# Side-chain changes in a minibinder against a Phytophthora infestans protease

The target is a putative family C48 cysteine protease from Phytophthora infestans, or possibly one domain of it.

Target sequence: MKSLWGLQDTCLNAVLCCTWLNSTVKPACWPYTPLVGFGFDLTYNNLFCFQDSAWLNDNAMRAFAVCLARYKNNCTVVIPPPKKAKDAKNVTQPKATKSRISTSTLDKVGESVASHQFVLLPINFGGTHWGCLVVDRDTNVIKMYDSMGGKRNKKRLQKMAEEIRTGPLRDDSYEALEVTEPMQTDSDSCGVFVCRFFWTCVSSESPSDVSPAGITKLRWEMLHAVMKLRPR

Starting binder sequence: GPPTPFEEFVEDMEEILELYDQIVKLLWEFDDRFPGDKDLERIVEKFLDALDRFAKGKVKPKEHIKELKEIKREIQEQLAKKS

Co-folded model of the target and the binder:
Amino acid sequence: MKSLWGLQDTCLNAVLCCTWLNSTVKPACWPYTPLVGFGFDLTYNNLFCFQDSAWLNDNAMRAFAVCLARYKNNCTVVIPPPKKAKDAKNVTQPKATKSRISTSTLDKVGESVASHQFVLLPINFGGTHWGCLVVDRDTNVIKMYDSMGGKRNKKRLQKMAEEIRTGPLRDDSYEALEVTEPMQTDSDSCGVFVCRFFWTCVSSESPSDVSPAGITKLRWEMLHAVMKLRPR
Amino acid sequence: GPPTPFEEFVEDMEEILELYDQIVKLLWEFDDRFPGDKDLERIVEKFLDALDRFAKGKVKPKEHIKELKEIKREIQEQLAKKS
């Protein structure tokens, strides 16, 4: 029974280890082979984070959100978080009590609601935790979700939602809504809970099992959804 | 034109990953419907052995694909037999 719960990691390790033992193929090429069709730079290396207990990276989460838009609800768009390293030099923005969301991201939200009901915003808290915002144009609601429920991150999400509500969406009567369930019981699955939350928002057919076993199964399903989307 | 050796390797790895998805889902169904089944236990051991040999480079990708297809067929046969 429990031996089945480790099969996914064993499968992924077999594929990874094989690339090092197959000397006739350039090893540095395999995990960095691109998957096309997503509209951004995605490689098989990005997908290794679907292993159990690994933290999802921004590219894996973005790829899954593209799958939701393609296969579940085509009125959906994801706005990825900005990349950190290059934007550290952009200091024209005042730091005291000002915007927590870049002007570029706010502009994209405004543009996106013109054509899409659902705007998905993964939010990275300090590189160590994921939460999210979901804008629903049809209900005029901005949902705020953090699977760990900490007061600091809740306050950060509230501020971000207010910036969206009073900025690009100011001409409509949007309300912010805190979603407090489900809560993760570990320290590693926040990205998976965010992606599941996105799925729940855009589709009536979404996974409900958030137990550790359910999350392990969901990681596997997300990996294969991403691989299935690529052109053949 | 025919794929290059690297393109062929990538195609084989993608097929392997697809077979893993199919096999894992079939094993989940098998375990759900027939928990503790001795044929399930035997097939899981066969699959784990195939994975180990592939990981260690003892089996080439196309040989691994052949083994995985046999494992998949065996799972499907057992599920049909036990229905």

All structures and binding outcomes here come from computation, not from experiment.

## Contacts along the first and second helices

The first design changes the binder from L to Y at position 17 and D to N at position 31. L17 lies against target V15 and M227, and D31 against target M1 and L4. The variant is predicted to associate far less readily than the starting design. It cannot be placed reliably on the target. Tyrosine may be too bulky for leucine's hydrophobic site, but either change could be responsible.

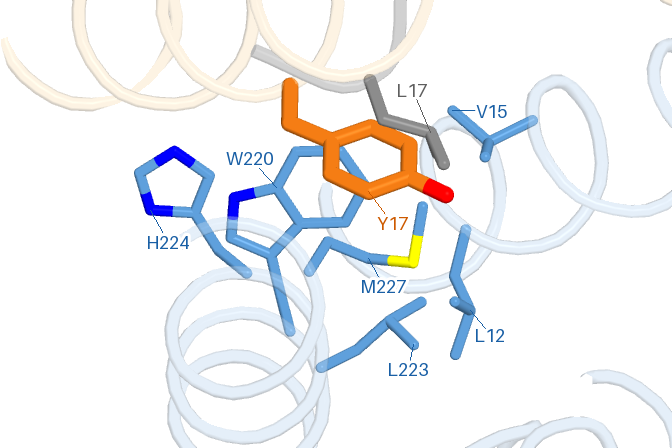
L to Y at position 17 near target V15, W220 and M227, with the old side chain gray, the new one orange and target residues blue. Throughout, dashed lines are the polar contacts of just the one model drawn; only those that persist from model to model count as bonds in the text.

The next design changes F to E at position 6, where the ring meets target V25, C29 and W30. It is expected to surpass the starting design in binding, and the change is carried forward. E6 touches target P27 instead, and binder F54 loses target C18. The contacts do not explain the gain, though a polar residue may suit this spot near the start of the helix.

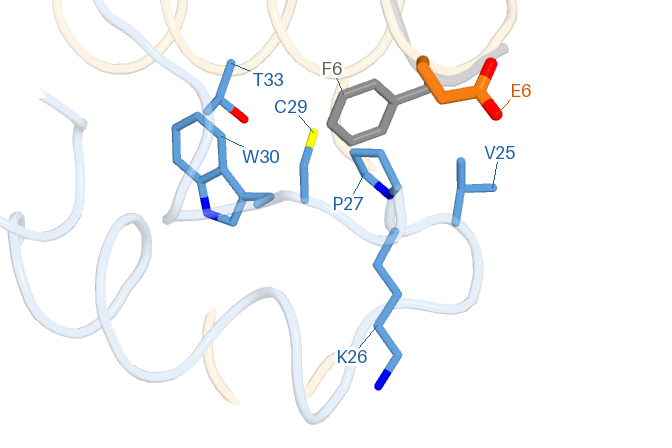
F to E at position 6, with target V25, P27, C29 and W30.

Changing D to Y at position 31 and F to Y at position 54 replaces the binder's contacts with target L4 and A14, respectively. This design is predicted to bind far less tightly than the best design so far, and its placement is uncertain. The added hydroxyl at 54 may lack a partner, or the ring at 31 may crowd the target.

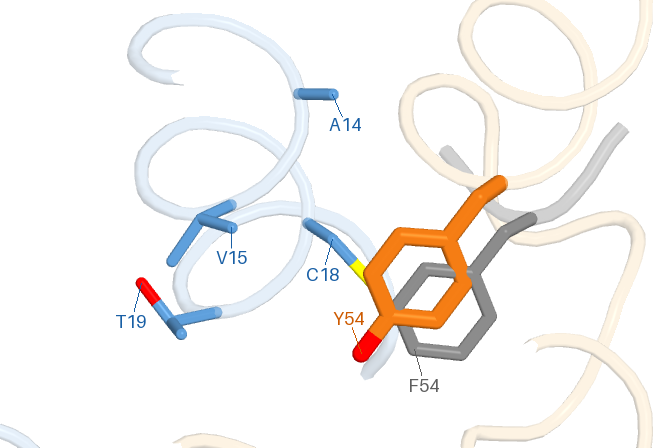
F to Y at position 54, with target A14, V15 and C18.

On its own, D to E at position 31 lengthens the acidic side chain beside target L4. In the model this leaves binding about the same, and D31 is retained. E31 still touches target L4, suggesting that the site tolerates an extra methylene when the charge is preserved.

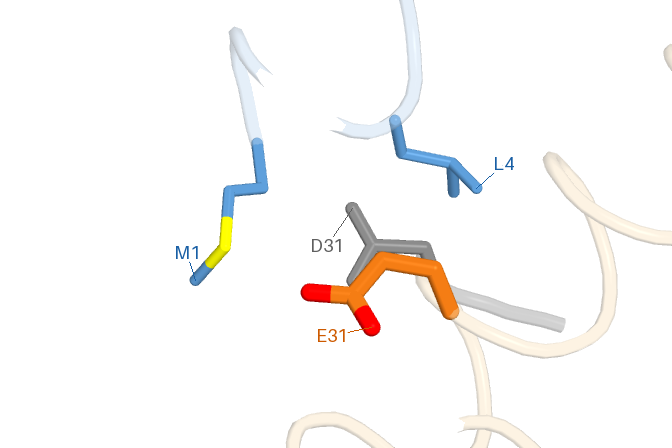
D to E at position 31, with target M1 and L4.

Another design combines L to T at position 17 with L to W at position 40. The first leucine contacts target V15 and M227, and the second, on helix 2, target M1. Predicted association falls far below that of the best design so far, and no dependable bound arrangement emerges. Threonine may underfill its hydrophobic site and favors helices less than leucine, although the tryptophan could also be at fault.

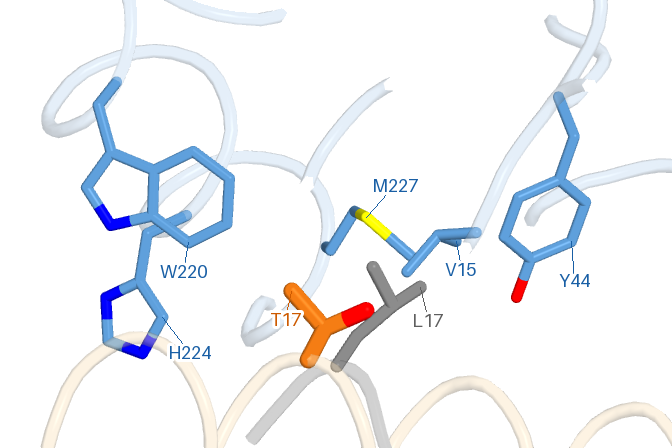
L to T at position 17, with target V15, H224 and M227.

## The end of helix 2 and the middle of helix 1

The binder next receives A to P at position 55 and K to S at position 56. A55 rests against target A14, while K56 has no lasting partner on the target. The design is expected to fall short of the best design so far in binding. P55 keeps the A14 contact and adds a backbone hydrogen bond to target T19, which S56 grazes. Proline lacks an amide hydrogen and may distort the helix enough to outweigh these additions.

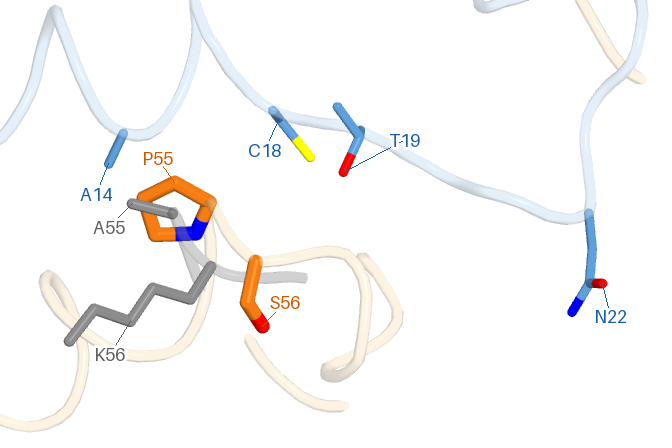
A to P at position 55 and K to S at position 56, with target A14, C18 and T19.

Y to R at position 20 is paired with D to I at position 31. Binder Y20 covers target C11, V15 and W220, and D31 adjoins target L4. Modelled binding is much weaker than for the best design so far, with no trustworthy docking position. Putting a charge into that nonpolar patch is plausibly costly, but the isoleucine's share is unknown.

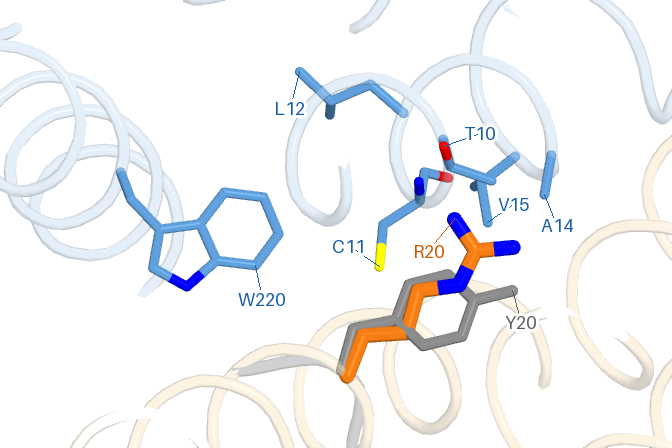
Y to R at position 20, laid onto the earlier design's pose, with target C11, V15 and W220.

K to S at position 56 then appears alone, replacing a lysine that does not consistently reach the target. The predicted interaction is about as strong as before, and the change is not kept. S56 brushes target W20, while binder V10 and V44 pick up target W30 and L4. This neutral result points to proline as the liability in the earlier pair.

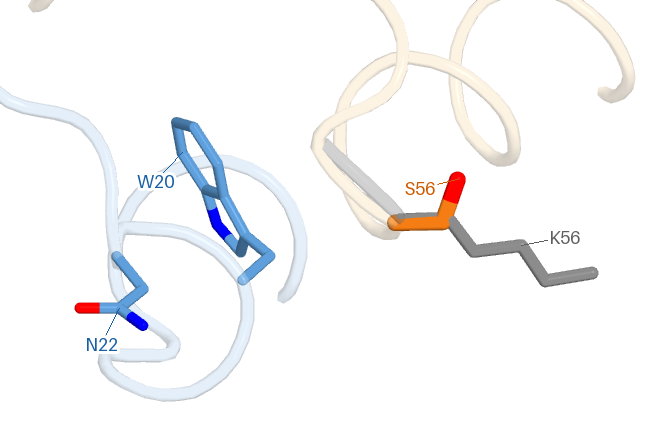
K to S at position 56, with target W20 and N22.

The following design changes Y to W at position 20, against target C11, V15 and W220, and D to W at position 32, which has no regular target contact. It is predicted to associate far less readily than the best design so far, and the model cannot settle on a binding mode. The site at 20 may need tyrosine's shape rather than simply an aromatic ring, though both variants there carry a second change.

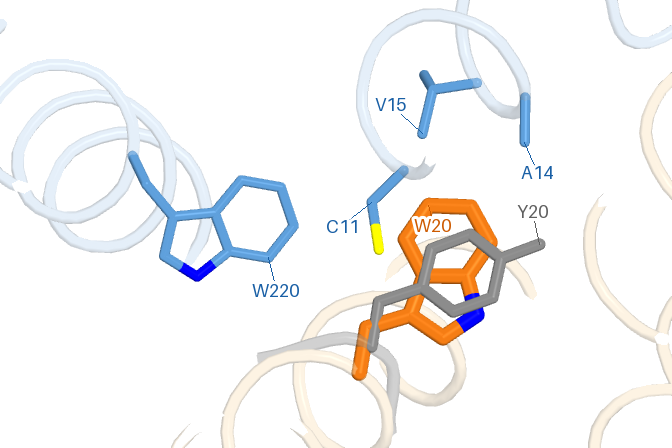
Y to W at position 20, with target C11, A14, V15 and W220.

V to L at position 24 comes with E to D at position 45. Binder V24 reaches only target W220, and E45 makes no persistent target contact. The design is expected to outperform the best design so far in binding, and both changes are kept. L24 spans target L7, Q8 and W220, while D45 remains unengaged. Binder D31 gains a hydrogen bond to the backbone of target M1, and binder F54 meets target V15. Leucine's longer reach is the likelier cause, though it is not tested alone.

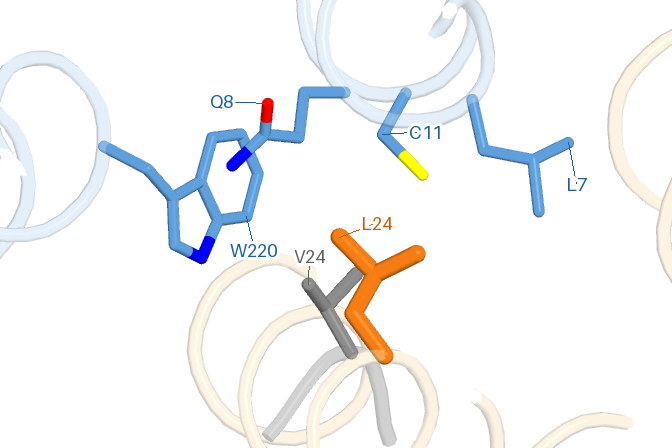
V to L at position 24, with target L7, Q8, C11 and W220.

## Helix 3 and the loop before it

P to Y at position 61 replaces a helix 3 proline that leans on target W20. This design is predicted to bind more tightly than the best design so far and takes its place. Y61 only skims target N22, but binder F9 gains target T19 and S23, and binder E8 gains target V25. The hydrogen bonds from binder E14 to target Y44 and from binder D31 to target M1 disappear. The benefit may come from a shift in how the binder sits.

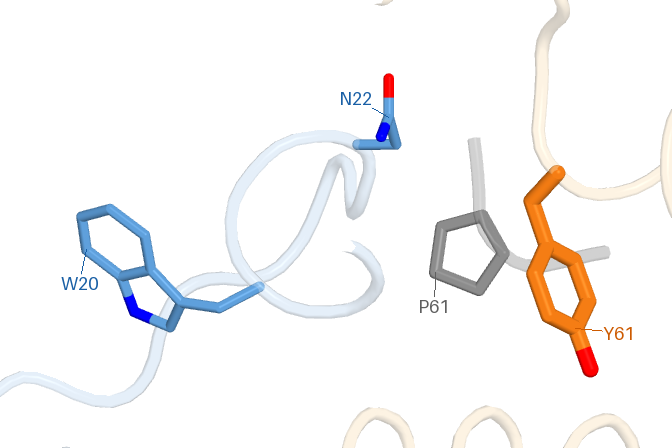
P to Y at position 61, with target W20 and N22.

In the adjoining loop, K to S at position 60 removes a lysine with no sustained target contact. The change greatly weakens the predicted interaction and is discarded. S60 also stays clear of the target. Binder E8 loses target V25, while binder W28 and F54 gain target L4 and A14. These shifts do not account for so large a drop; lysine may support the loop's conformation.

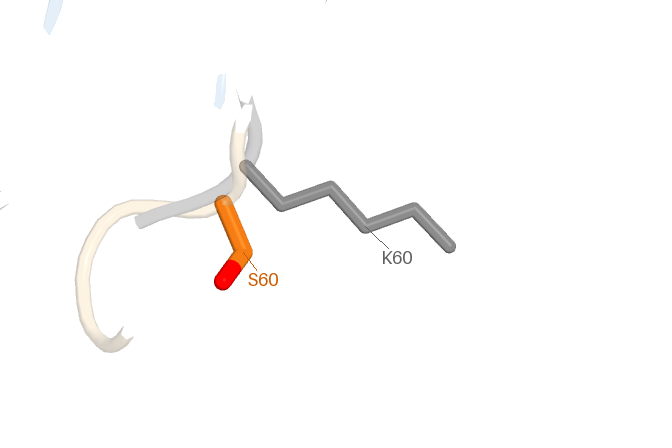
K to S at position 60, with no target residue close enough to be drawn.

## Both edges of the helix pair

E to N at position 18 accompanies L to W at position 51. Binder E18 hydrogen-bonds to target H224, and L51 touches target T10. Computed association is far poorer than for the best design so far. N18 preserves the hydrogen bond, while W51 contacts target T10 and A14 and hydrogen-bonds to the T10 backbone. Strain from the large ring or loss of the charge at 18 could outweigh those contacts.

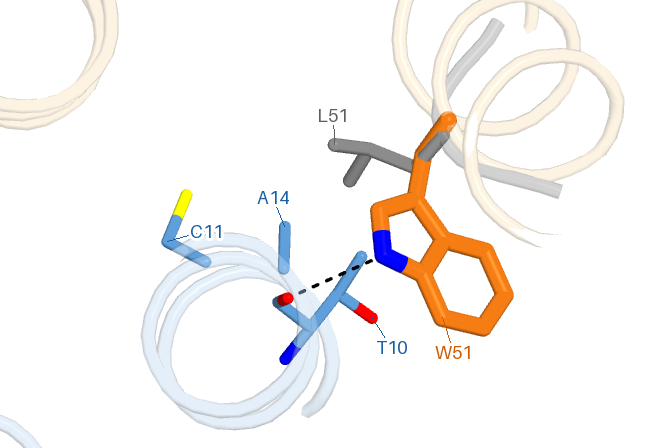
L to W at position 51, with target T10, C11 and A14.

The next pair is E to R at position 8 and L to E at position 48. Binder E8 sits against target V25, and L48 against target K2 and L7. The design is expected to exceed the best design so far in binding, so both changes go forward. R8 has no stable target partner, E48 keeps only target L7, and binder L51 gains target C11. Glutamate may suit the vicinity of the target's positive K2, but no salt bridge appears and the cause remains unresolved.

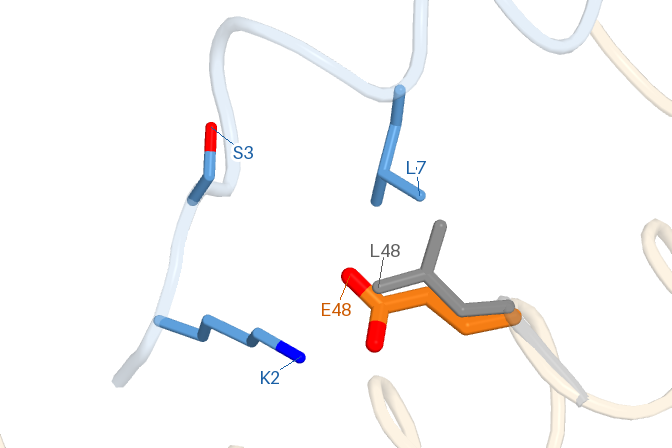
L to E at position 48, with target K2, S3 and L7.

A to M at position 55 and G to T at position 57 enlarge binder residues that lightly contact target C18 and N22, respectively. This design is predicted to bind less tightly than the best design so far. M55 reaches target T10, A14 and C18, and T57 presses against target N22. Salt bridges also form from binder E18 and E48 to target K228 and K2. The added contacts do not explain the loss; the loop may need glycine's flexibility, or position 55 a small helix former.

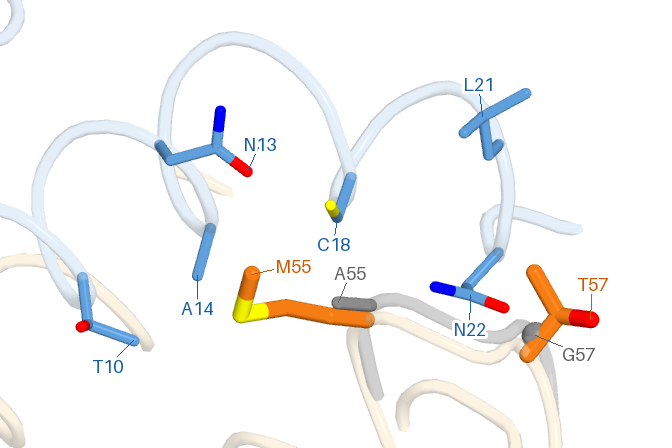
A to M at position 55 and G to T at position 57, with target T10, A14, C18 and N22.

## The hydrophobic face of helix 1

F to L at position 9 replaces a ring surrounded by target T19, W20, S23, P27 and W30. The change weakens the modelled interaction and is not adopted. L9 retains only target W30, and binder M13 loses target T19 and Y44, although binder E14 regains its hydrogen bond to Y44. Leucine appears too small to cover this broad site.

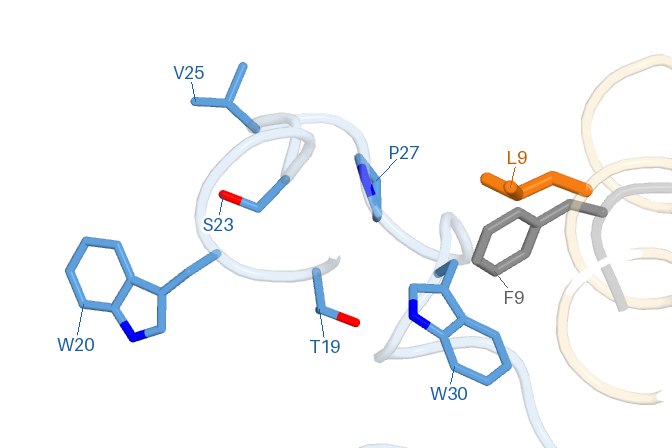
F to L at position 9, with target T19, W20, S23, P27 and W30.

L to I at position 24 reshapes a side chain now nestled among target L7, Q8, C11 and W220. The design is predicted to associate much less readily than the best design so far. I24 loses target C11, binder M13 loses target Y44 and M227, and binder K25 approaches the like-charged target K228, which gains a salt bridge with binder D21. Isoleucine, like the original valine, branches next to the backbone and probably fits this site less well.

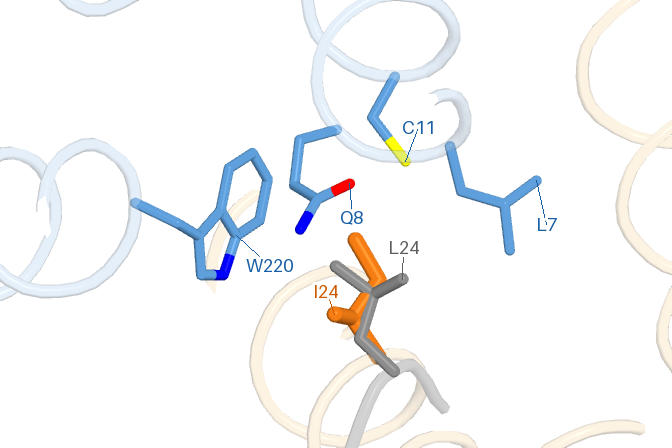
L to I at position 24, with target L7, Q8, C11 and W220.

E to R at position 18 is combined with L to F at position 24. Binder E18 hydrogen-bonds to target H224, and L24 contacts target L7, Q8, C11 and W220. Binding is expected to fall far short of the best design so far. R18 lets go of H224, and although F24 keeps all four neighbors, binder D21 no longer lies against target W220. Charge reversal, crowding by the ring, or both may be responsible.

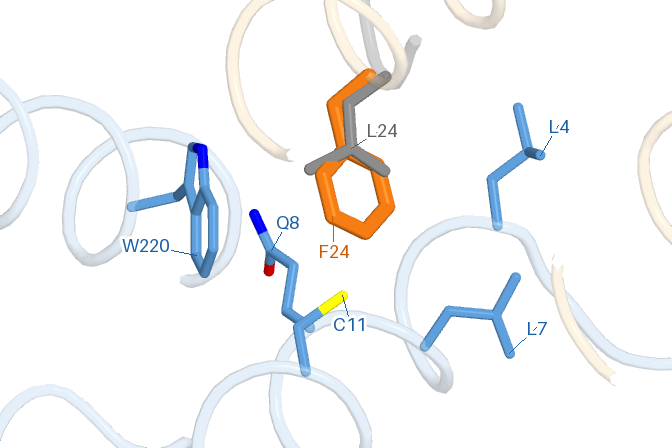
L to F at position 24, with target L7, Q8, C11 and W220.

## The interface as a whole

The best design overall carries F to E at position 6, E to R at 8, V to L at 24, E to D at 45, L to E at 48 and P to Y at 61. It is predicted to bind far better than the starting design, with a confidently modelled interface.

Final binder sequence: GPPTPEERFVEDMEEILELYDQILKLLWEFDDRFPGDKDLERIVDKFEDALDRFAKGKVKYKEHIKELKEIKREIQEQLAKKS

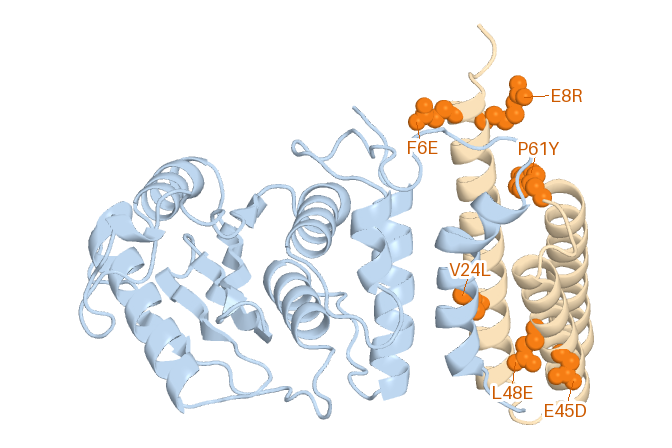
The whole final complex, with the target pale blue, the binder pale orange and side chains that differ from the start as orange spheres.

The predictions favor a well-fitted hydrophobic face on helix 1. Single changes support an aromatic ring at binder position 9, beside target W30, and leucine over isoleucine at 24, between target L7 and W220. Binder M13, L17 and Y20 cover the surface around target V15, while F47, L51 and F54 on helix 2 follow the target from L7 to N22. The preferences for leucine at 17 and 51, tyrosine at 20 and phenylalanine at 54 rest only on paired changes.

Around that core, the favored design is polar. Binder E14 forms a salt bridge with target R230, and binder E18 and D21 hydrogen-bond to target H224 and W220. Glutamate suits position 6 and is accepted at 48, either acidic residue serves at 31, and tyrosine is preferred to proline at 61. The predictions argue against serine in place of binder K60, against proline at 55, and, more tentatively, against adding bulk to the core merely to gain contacts.